# Mutations in a helical minibinder against CheY

The starting design is a 63-residue minibinder that lays its second and third helices against a largely helical surface of the chemotaxis protein CheY from an unclassified Planctomycetota organism. All structures and effects on binding described here are computed, not measured.

Target sequence: MIPTRRILLADDDNALRAGVADLLLELGLEVVEAQTGLEAVEQARTRRVHAALLDLHMPECTGLEAIPLLHLAHVGLPCIVYSGALTAGLELAARQAGAFAVLSKPVNPTLLRSEILRALESGRHSQGG

Starting binder sequence: SVREEIEKIFKVAEELNPENARRAANTLRQLLELKEEQGRSDESIIKILKMLNLVVKDVRDAQ

On binder helix 2, Ala24, Thr27, Leu28 and Leu31 cover a mostly nonpolar target patch around Leu64, Pro68, Leu69 and Leu72. On helix 3, Ile48 meets target Cys61, Met51 lies against Leu38, Val41 and Glu42, Leu52 touches Leu69, and Val55 reaches Arg45, Leu72 and Ala73. Salt bridges join binder Lys35, Lys47 and Asp58 to target Glu65, Glu60 and Arg45, respectively. Each new design is made from, and compared with, the best design so far.

(1) N53L+V55I is predicted to strengthen binding. On helix 3, Ile55 keeps the valine's contacts with target Arg45, Leu72 and Ala73 and also reaches Leu69, while position 53 has no steady target contact before or after. A slightly larger branched side chain plausibly fills this nonpolar site better, although the two mutations are not tested separately. Both are carried forward.

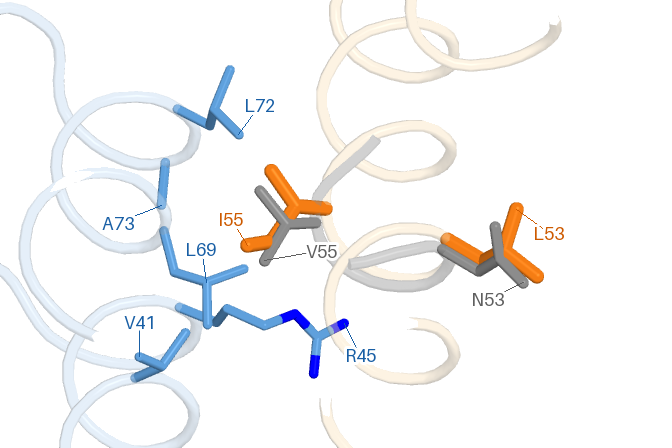
V55I and N53L with target Val41, Arg45, Leu69, Leu72 and Ala73, showing old side chains in gray, new ones in orange and target residues in blue. These views use one predicted model apiece and draw its polar contacts as dashes; some don't hold up in repeat predictions, and the text doesn't count them.

(2) K35D is predicted to weaken binding greatly. Lys35, on helix 2, lies against target Glu65 and forms a salt bridge with it. Aspartate puts a negative charge beside that same glutamate, so an attraction is probably replaced by repulsion.

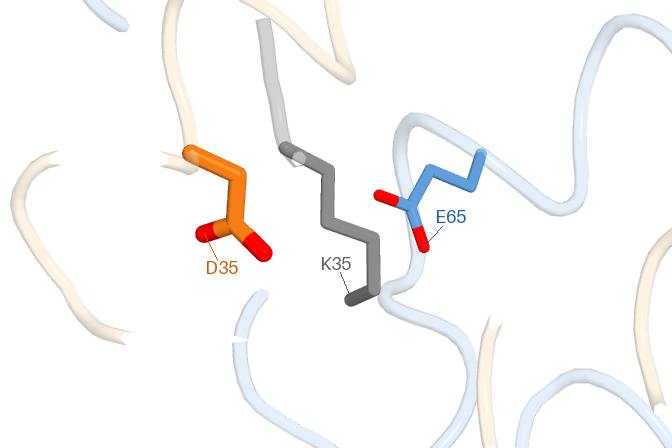
K35D beside target Glu65, with the old binder superimposed on the new pose.

(3) T27F comes out behind in the prediction. On helix 2, the threonine touches target Pro68 and Ala97, whereas the phenylalanine touches Pro68 and Leu69. Binder Arg40 gains a hydrogen bond to the backbone of target Glu60, but binder Leu31 and Lys35 lose their hold on Glu65, salt bridge included. The ring may be too bulky for the rest of the helix to stay seated.

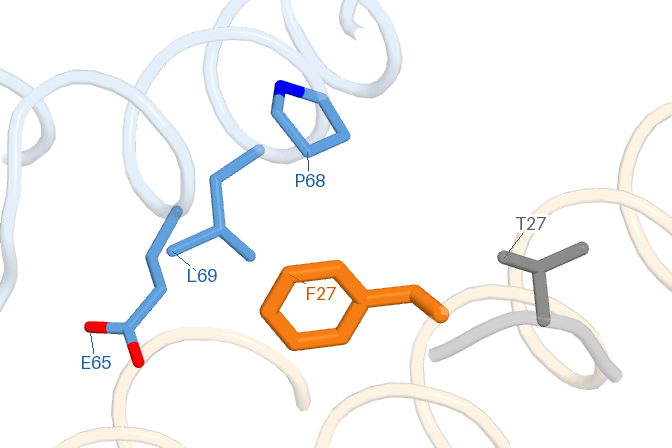
T27F with target Glu65, Pro68 and Leu69, the old binder overlaid on the new pose.

(4) With I48Y+L54E, the modelled interaction gets much weaker. Both helix 3 residues gain contacts: Tyr48 keeps target Cys61, adds Glu65 and Leu69, and hydrogen-bonds to the Glu65 backbone, while Glu54 adds a salt bridge to target Arg45. However, the binder shifts. Its Asn20 engages target His71 and Leu72, while its Thr27 leaves Pro68 and its Lys35 leaves Glu65. The local gains may not repay this displacement.

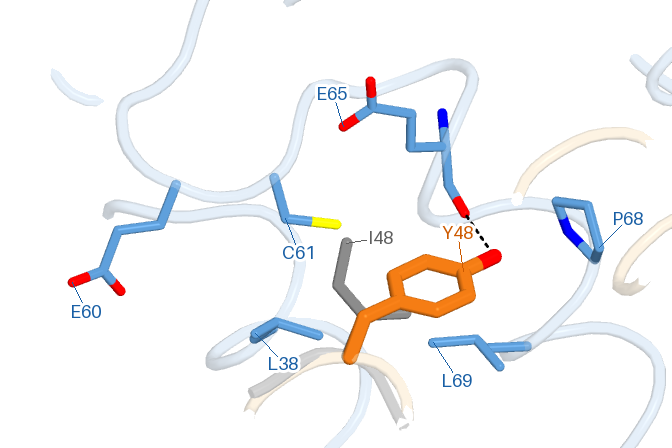
I48Y among target Leu38, Glu60, Cys61, Glu65, Pro68 and Leu69.

(5) I48F is far inferior by the score. Ile48 rests on target Cys61, but the phenylalanine design cannot be placed on the target reliably, so its contacts are unknown. Together with the tyrosine design, it suggests that an aromatic ring fits poorly at this point on helix 3.

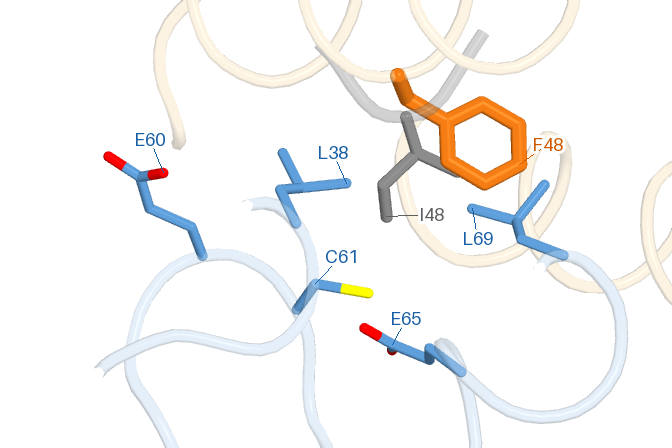
I48F with target Leu38, Glu60, Cys61, Glu65 and Leu69.

(6) I55W+D58W is predicted to impair binding severely. Near the end of helix 3, Trp55 touches target Val41, Arg45 and Ala73 but lacks the isoleucine's contacts with Leu69 and Leu72. Trp58 lies against Arg45 without the aspartate's salt bridge. Binder Lys35 also parts from target Glu65, which Ile48 now touches. Excess bulk and lost charge pairing could both contribute.

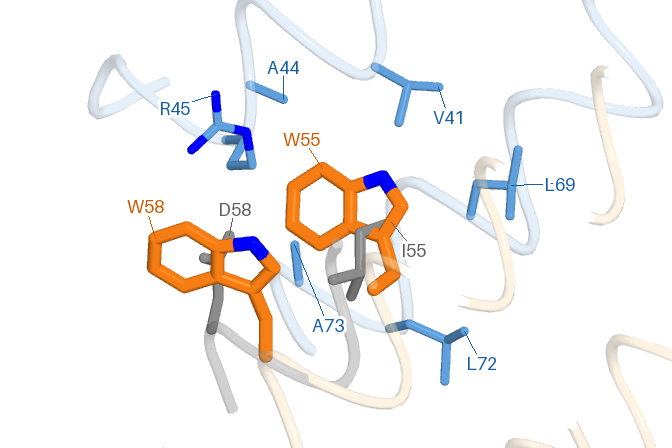
I55W and D58W with target Val41, Ala44, Arg45, Leu69, Leu72 and Ala73.

(7) I48M leaves predicted binding essentially unchanged. Methionine retains the contact with target Cys61 and extends to Leu38, Glu65 and Leu69. A flexible chain seems to be accommodated where rings are not, but the added contacts bring no clear benefit, and Ile48 stays.

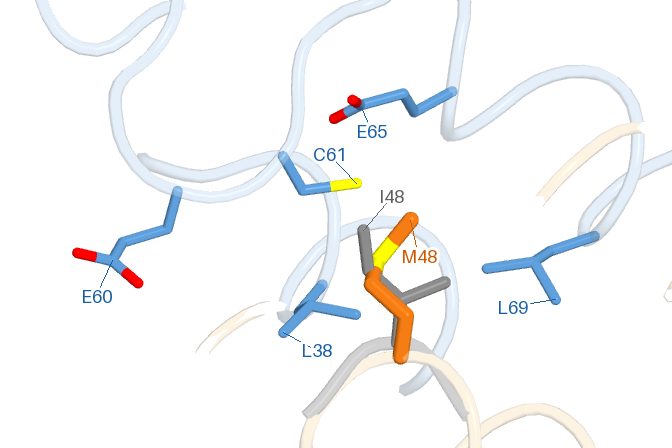
I48M among target Leu38, Glu60, Cys61, Glu65 and Leu69.

(8) L28F falls far behind in the prediction. Leu28, in the middle of helix 2, spans target Glu65, Pro68 and Leu69, of which the phenylalanine keeps only Leu69. Binder Asn20 and Arg23 pick up target His71 and Ala97, respectively, but the salt bridge from Lys35 to Glu65 disappears. As at position 27, a ring appears to disturb the seating of this helix.

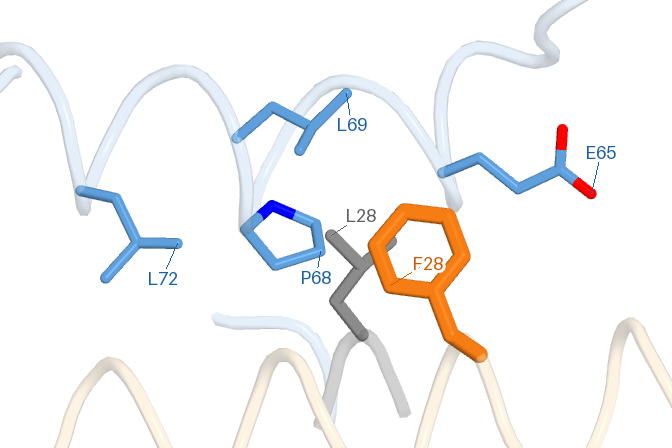
L28F with target Glu65, Pro68, Leu69 and Leu72.

(9) K35G+D58S is predicted to weaken binding. Gly35 on helix 2 has no side chain to reach target Glu65, and Ser58 on helix 3 offers target Arg45 a hydrogen bond in place of a salt bridge. New contacts from binder Arg40 to the target Glu60 backbone and from Ile48 to Glu65 apparently fail to compensate. The lost charge pairs are a likely cost, and glycine may also loosen its helix.

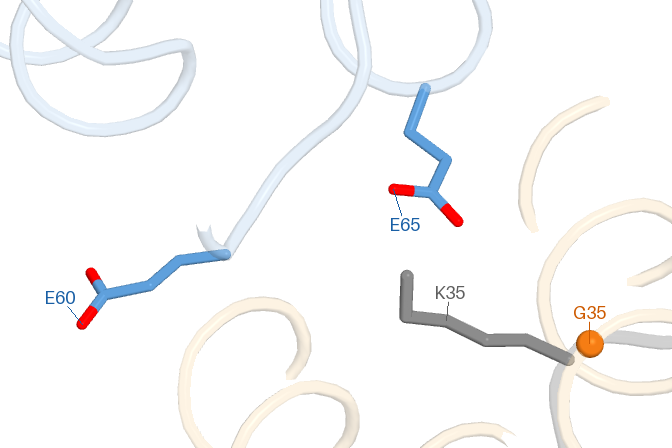
K35G with target Glu60 and Glu65.

(10) K50R is predicted to improve binding. Neither lysine nor arginine at this helix 3 position touches the target steadily, so direct contacts do not explain the gain. The mutation is carried forward with N53L+V55I. In the model of this design, binder Arg40 rather than Lys35 pairs with target Glu65, and binder Arg23 hydrogen-bonds to the backbone of target His71 and Leu72.

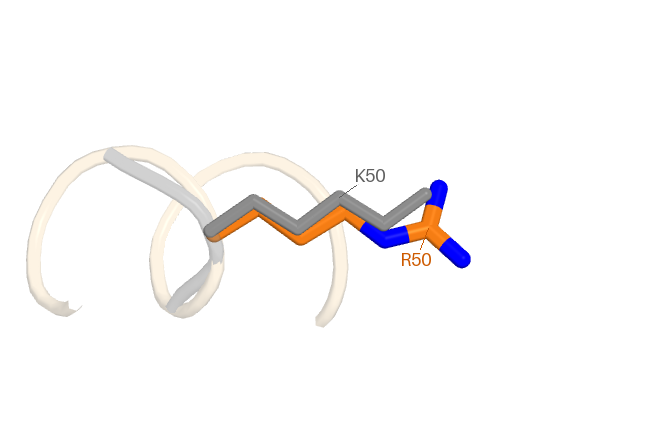
K50R, with no target residue near enough to be drawn.

(11) S44Q+K47R comes out about level in the prediction. Early in helix 3, Ser44 only grazes target Glu60, and Gln44 has no lasting contact. Arg47 trades the lysine's salt bridge with Glu60 for marginal contact with target Leu38 and Glu60, which suggests that this bridge is not essential. Neither mutation is kept.

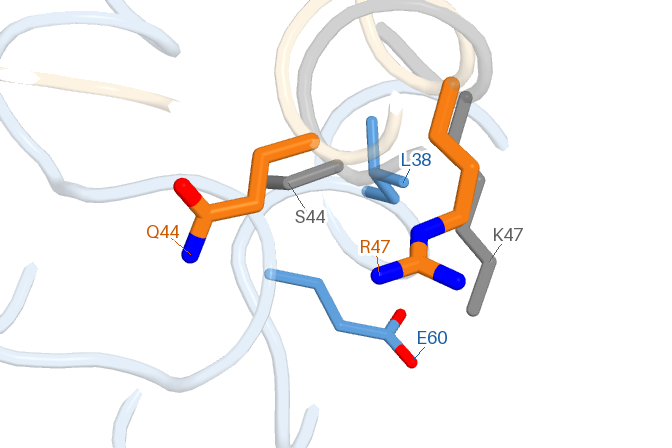
K47R and S44Q with target Leu38 and Glu60.

(12) With I48L, the modelled interaction is about as strong as before. Leucine keeps target Cys61 and adds Leu38 and Glu65, while binder Thr27 and Gln30 gain contacts with target Leu69 and Pro68, respectively. The result supports the view that position 48 accepts various nonaromatic hydrophobic side chains. Isoleucine is retained.

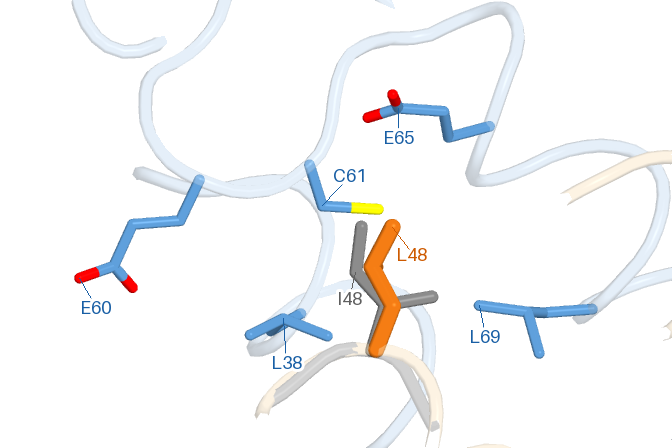
I48L among target Leu38, Glu60, Cys61, Glu65 and Leu69.

(13) L34Y+R40T is inferior by the score. Leu34 on helix 2 lies against target Leu64 and Glu65, and Arg40 in the following loop forms a salt bridge with Glu65. Neither replacement holds a target contact. Binder Arg23 also releases target His71 and Leu72, while Asn20 gains Val75 and Ala24 gains Pro68 and Leu72. The cost could lie in the lost packing, the lost polar contacts or both.

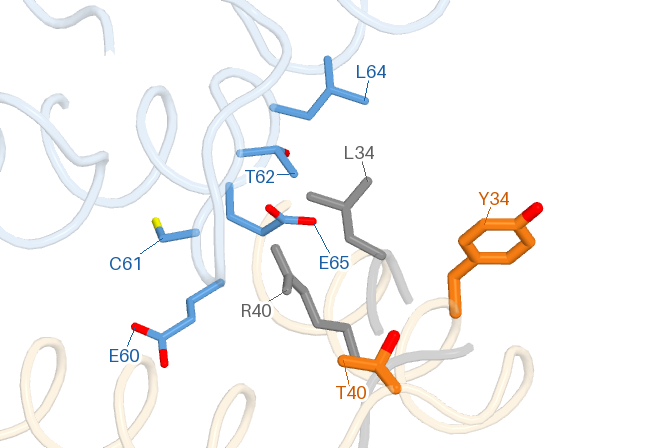
R40T and L34Y with target Glu60, Cys61, Thr62, Leu64 and Glu65.

(14) T27S+L54Y is predicted to weaken binding sharply. On helix 2, Thr27 sits against target Pro68 and Leu72, whereas serine, lacking the methyl group, only brushes Pro68 and Ala97. On helix 3, Tyr54 touches target Arg45 as the leucine does. Binder Arg23 again loses its backbone hydrogen bonds as Asn20 and Ala24 gain contacts. Looser packing at position 27 is a plausible cause, but an effect of the tyrosine cannot be excluded.

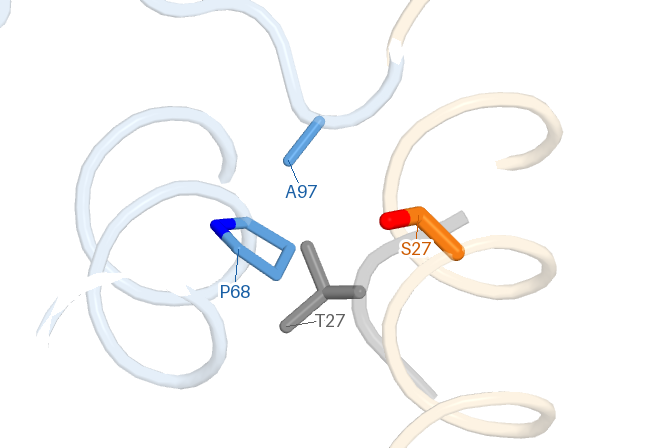
T27S with target Pro68 and Ala97, the old binder superimposed on the new pose.

(15) For L34T+D58E, the modelled interaction becomes much weaker. The shorter Thr34 no longer reaches target Leu64 and Glu65 from helix 2. Glu58 preserves the salt bridge to target Arg45, although its helix 3 neighbour Val59 loses target Leu72. This points to lost nonpolar packing more than to charge, without showing which mutation is responsible.

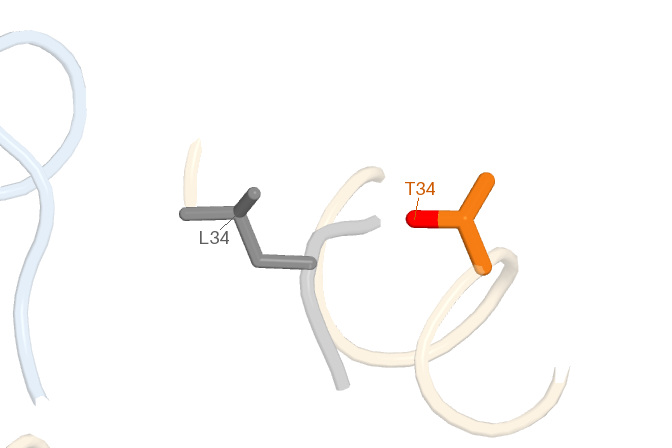
L34T, with the old binder overlaid on the new pose and no target residue close enough to be drawn.

(16) Q30R makes no appreciable difference to predicted binding. The glutamine on helix 2 skims target Pro68, and arginine lies against it more fully but forms no salt bridge. The position seems peripheral, and the mutation is not kept.

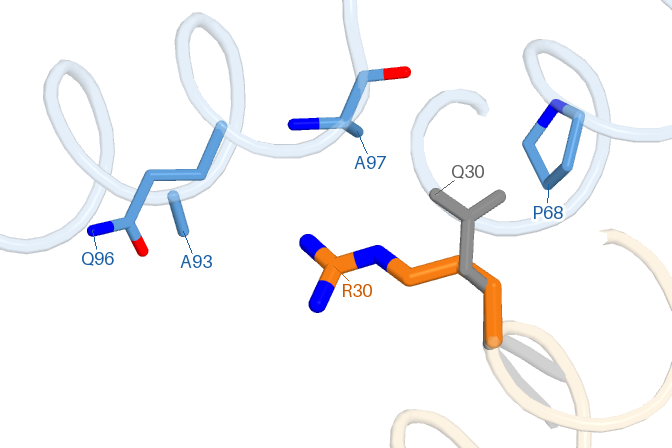
Q30R with target Pro68, Ala93, Gln96 and Ala97.

(17) L31M+S44I is predicted to impair binding greatly. Met31 on helix 2 keeps the leucine's contact with target Glu65 but loses Leu69, while Ile44 on helix 3 rests on target Glu60, which the serine scarcely reaches. The binder shifts: its Arg23 gives up Leu72 and its hydrogen bonds to the target backbone, and both Arg23 and Asn20 form new contacts with target His71. Poorer packing on Leu69 or a nonpolar group beside Glu60 could account for the loss.

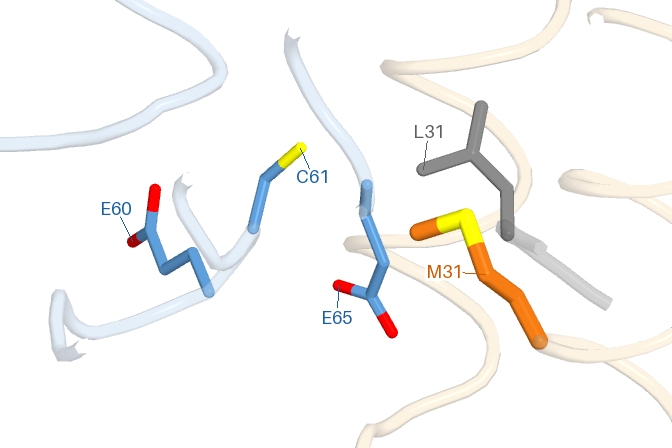
L31M with target Glu60, Cys61 and Glu65, the old binder superimposed on the new pose.

The best design overall is design 10, which carries K50R+N53L+V55I. It comes out far ahead of the starting design in the prediction, and its interface is modelled with confidence.

Final binder sequence: SVREEIEKIFKVAEELNPENARRAANTLRQLLELKEEQGRSDESIIKILRMLLLIVKDVRDAQ

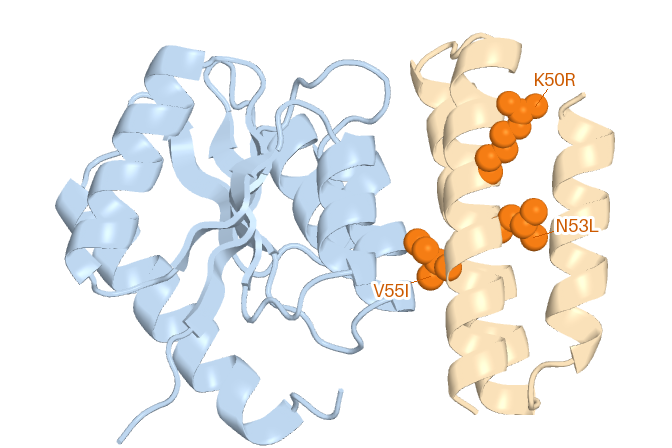
The whole final complex, with the target in pale blue, the binder in pale orange and the side chains that differ from the start as orange spheres.

Against this target, the predictions favor medium-sized aliphatic side chains over the surface around Leu64, Pro68, Leu69 and Leu72 and the adjacent Leu38, Val41 and Cys61. Binder helix 2 supplies Leu31 and Leu34 along with the small Thr27, and helix 3 supplies Ile48, Met51, Leu52, Ile55 and Val59. Leucine or methionine serves about as well at position 48. Arg50 is favored without a steady target contact, and Leu53 is supported only in combination with Ile55.

Around this core, the predictions favor a positive binder residue near target Glu65 (Lys35 or Arg40, depending on the model), Asp58 and Leu54 against target Arg45, and Arg23 within reach of the target backbone at His71 and Leu72. The pairing of Lys47 with target Glu60 appears less important. They disfavor a negative charge beside Glu65 and aromatic rings at binder positions 27, 28 and 48. Paired mutations also argue, less directly, against replacing Leu31 or Leu34, shrinking Thr27 or placing tryptophan at 55 and 58. Added contacts alone are a poor guide, and the favored side chains are those that fill the surface while leaving both helices seated.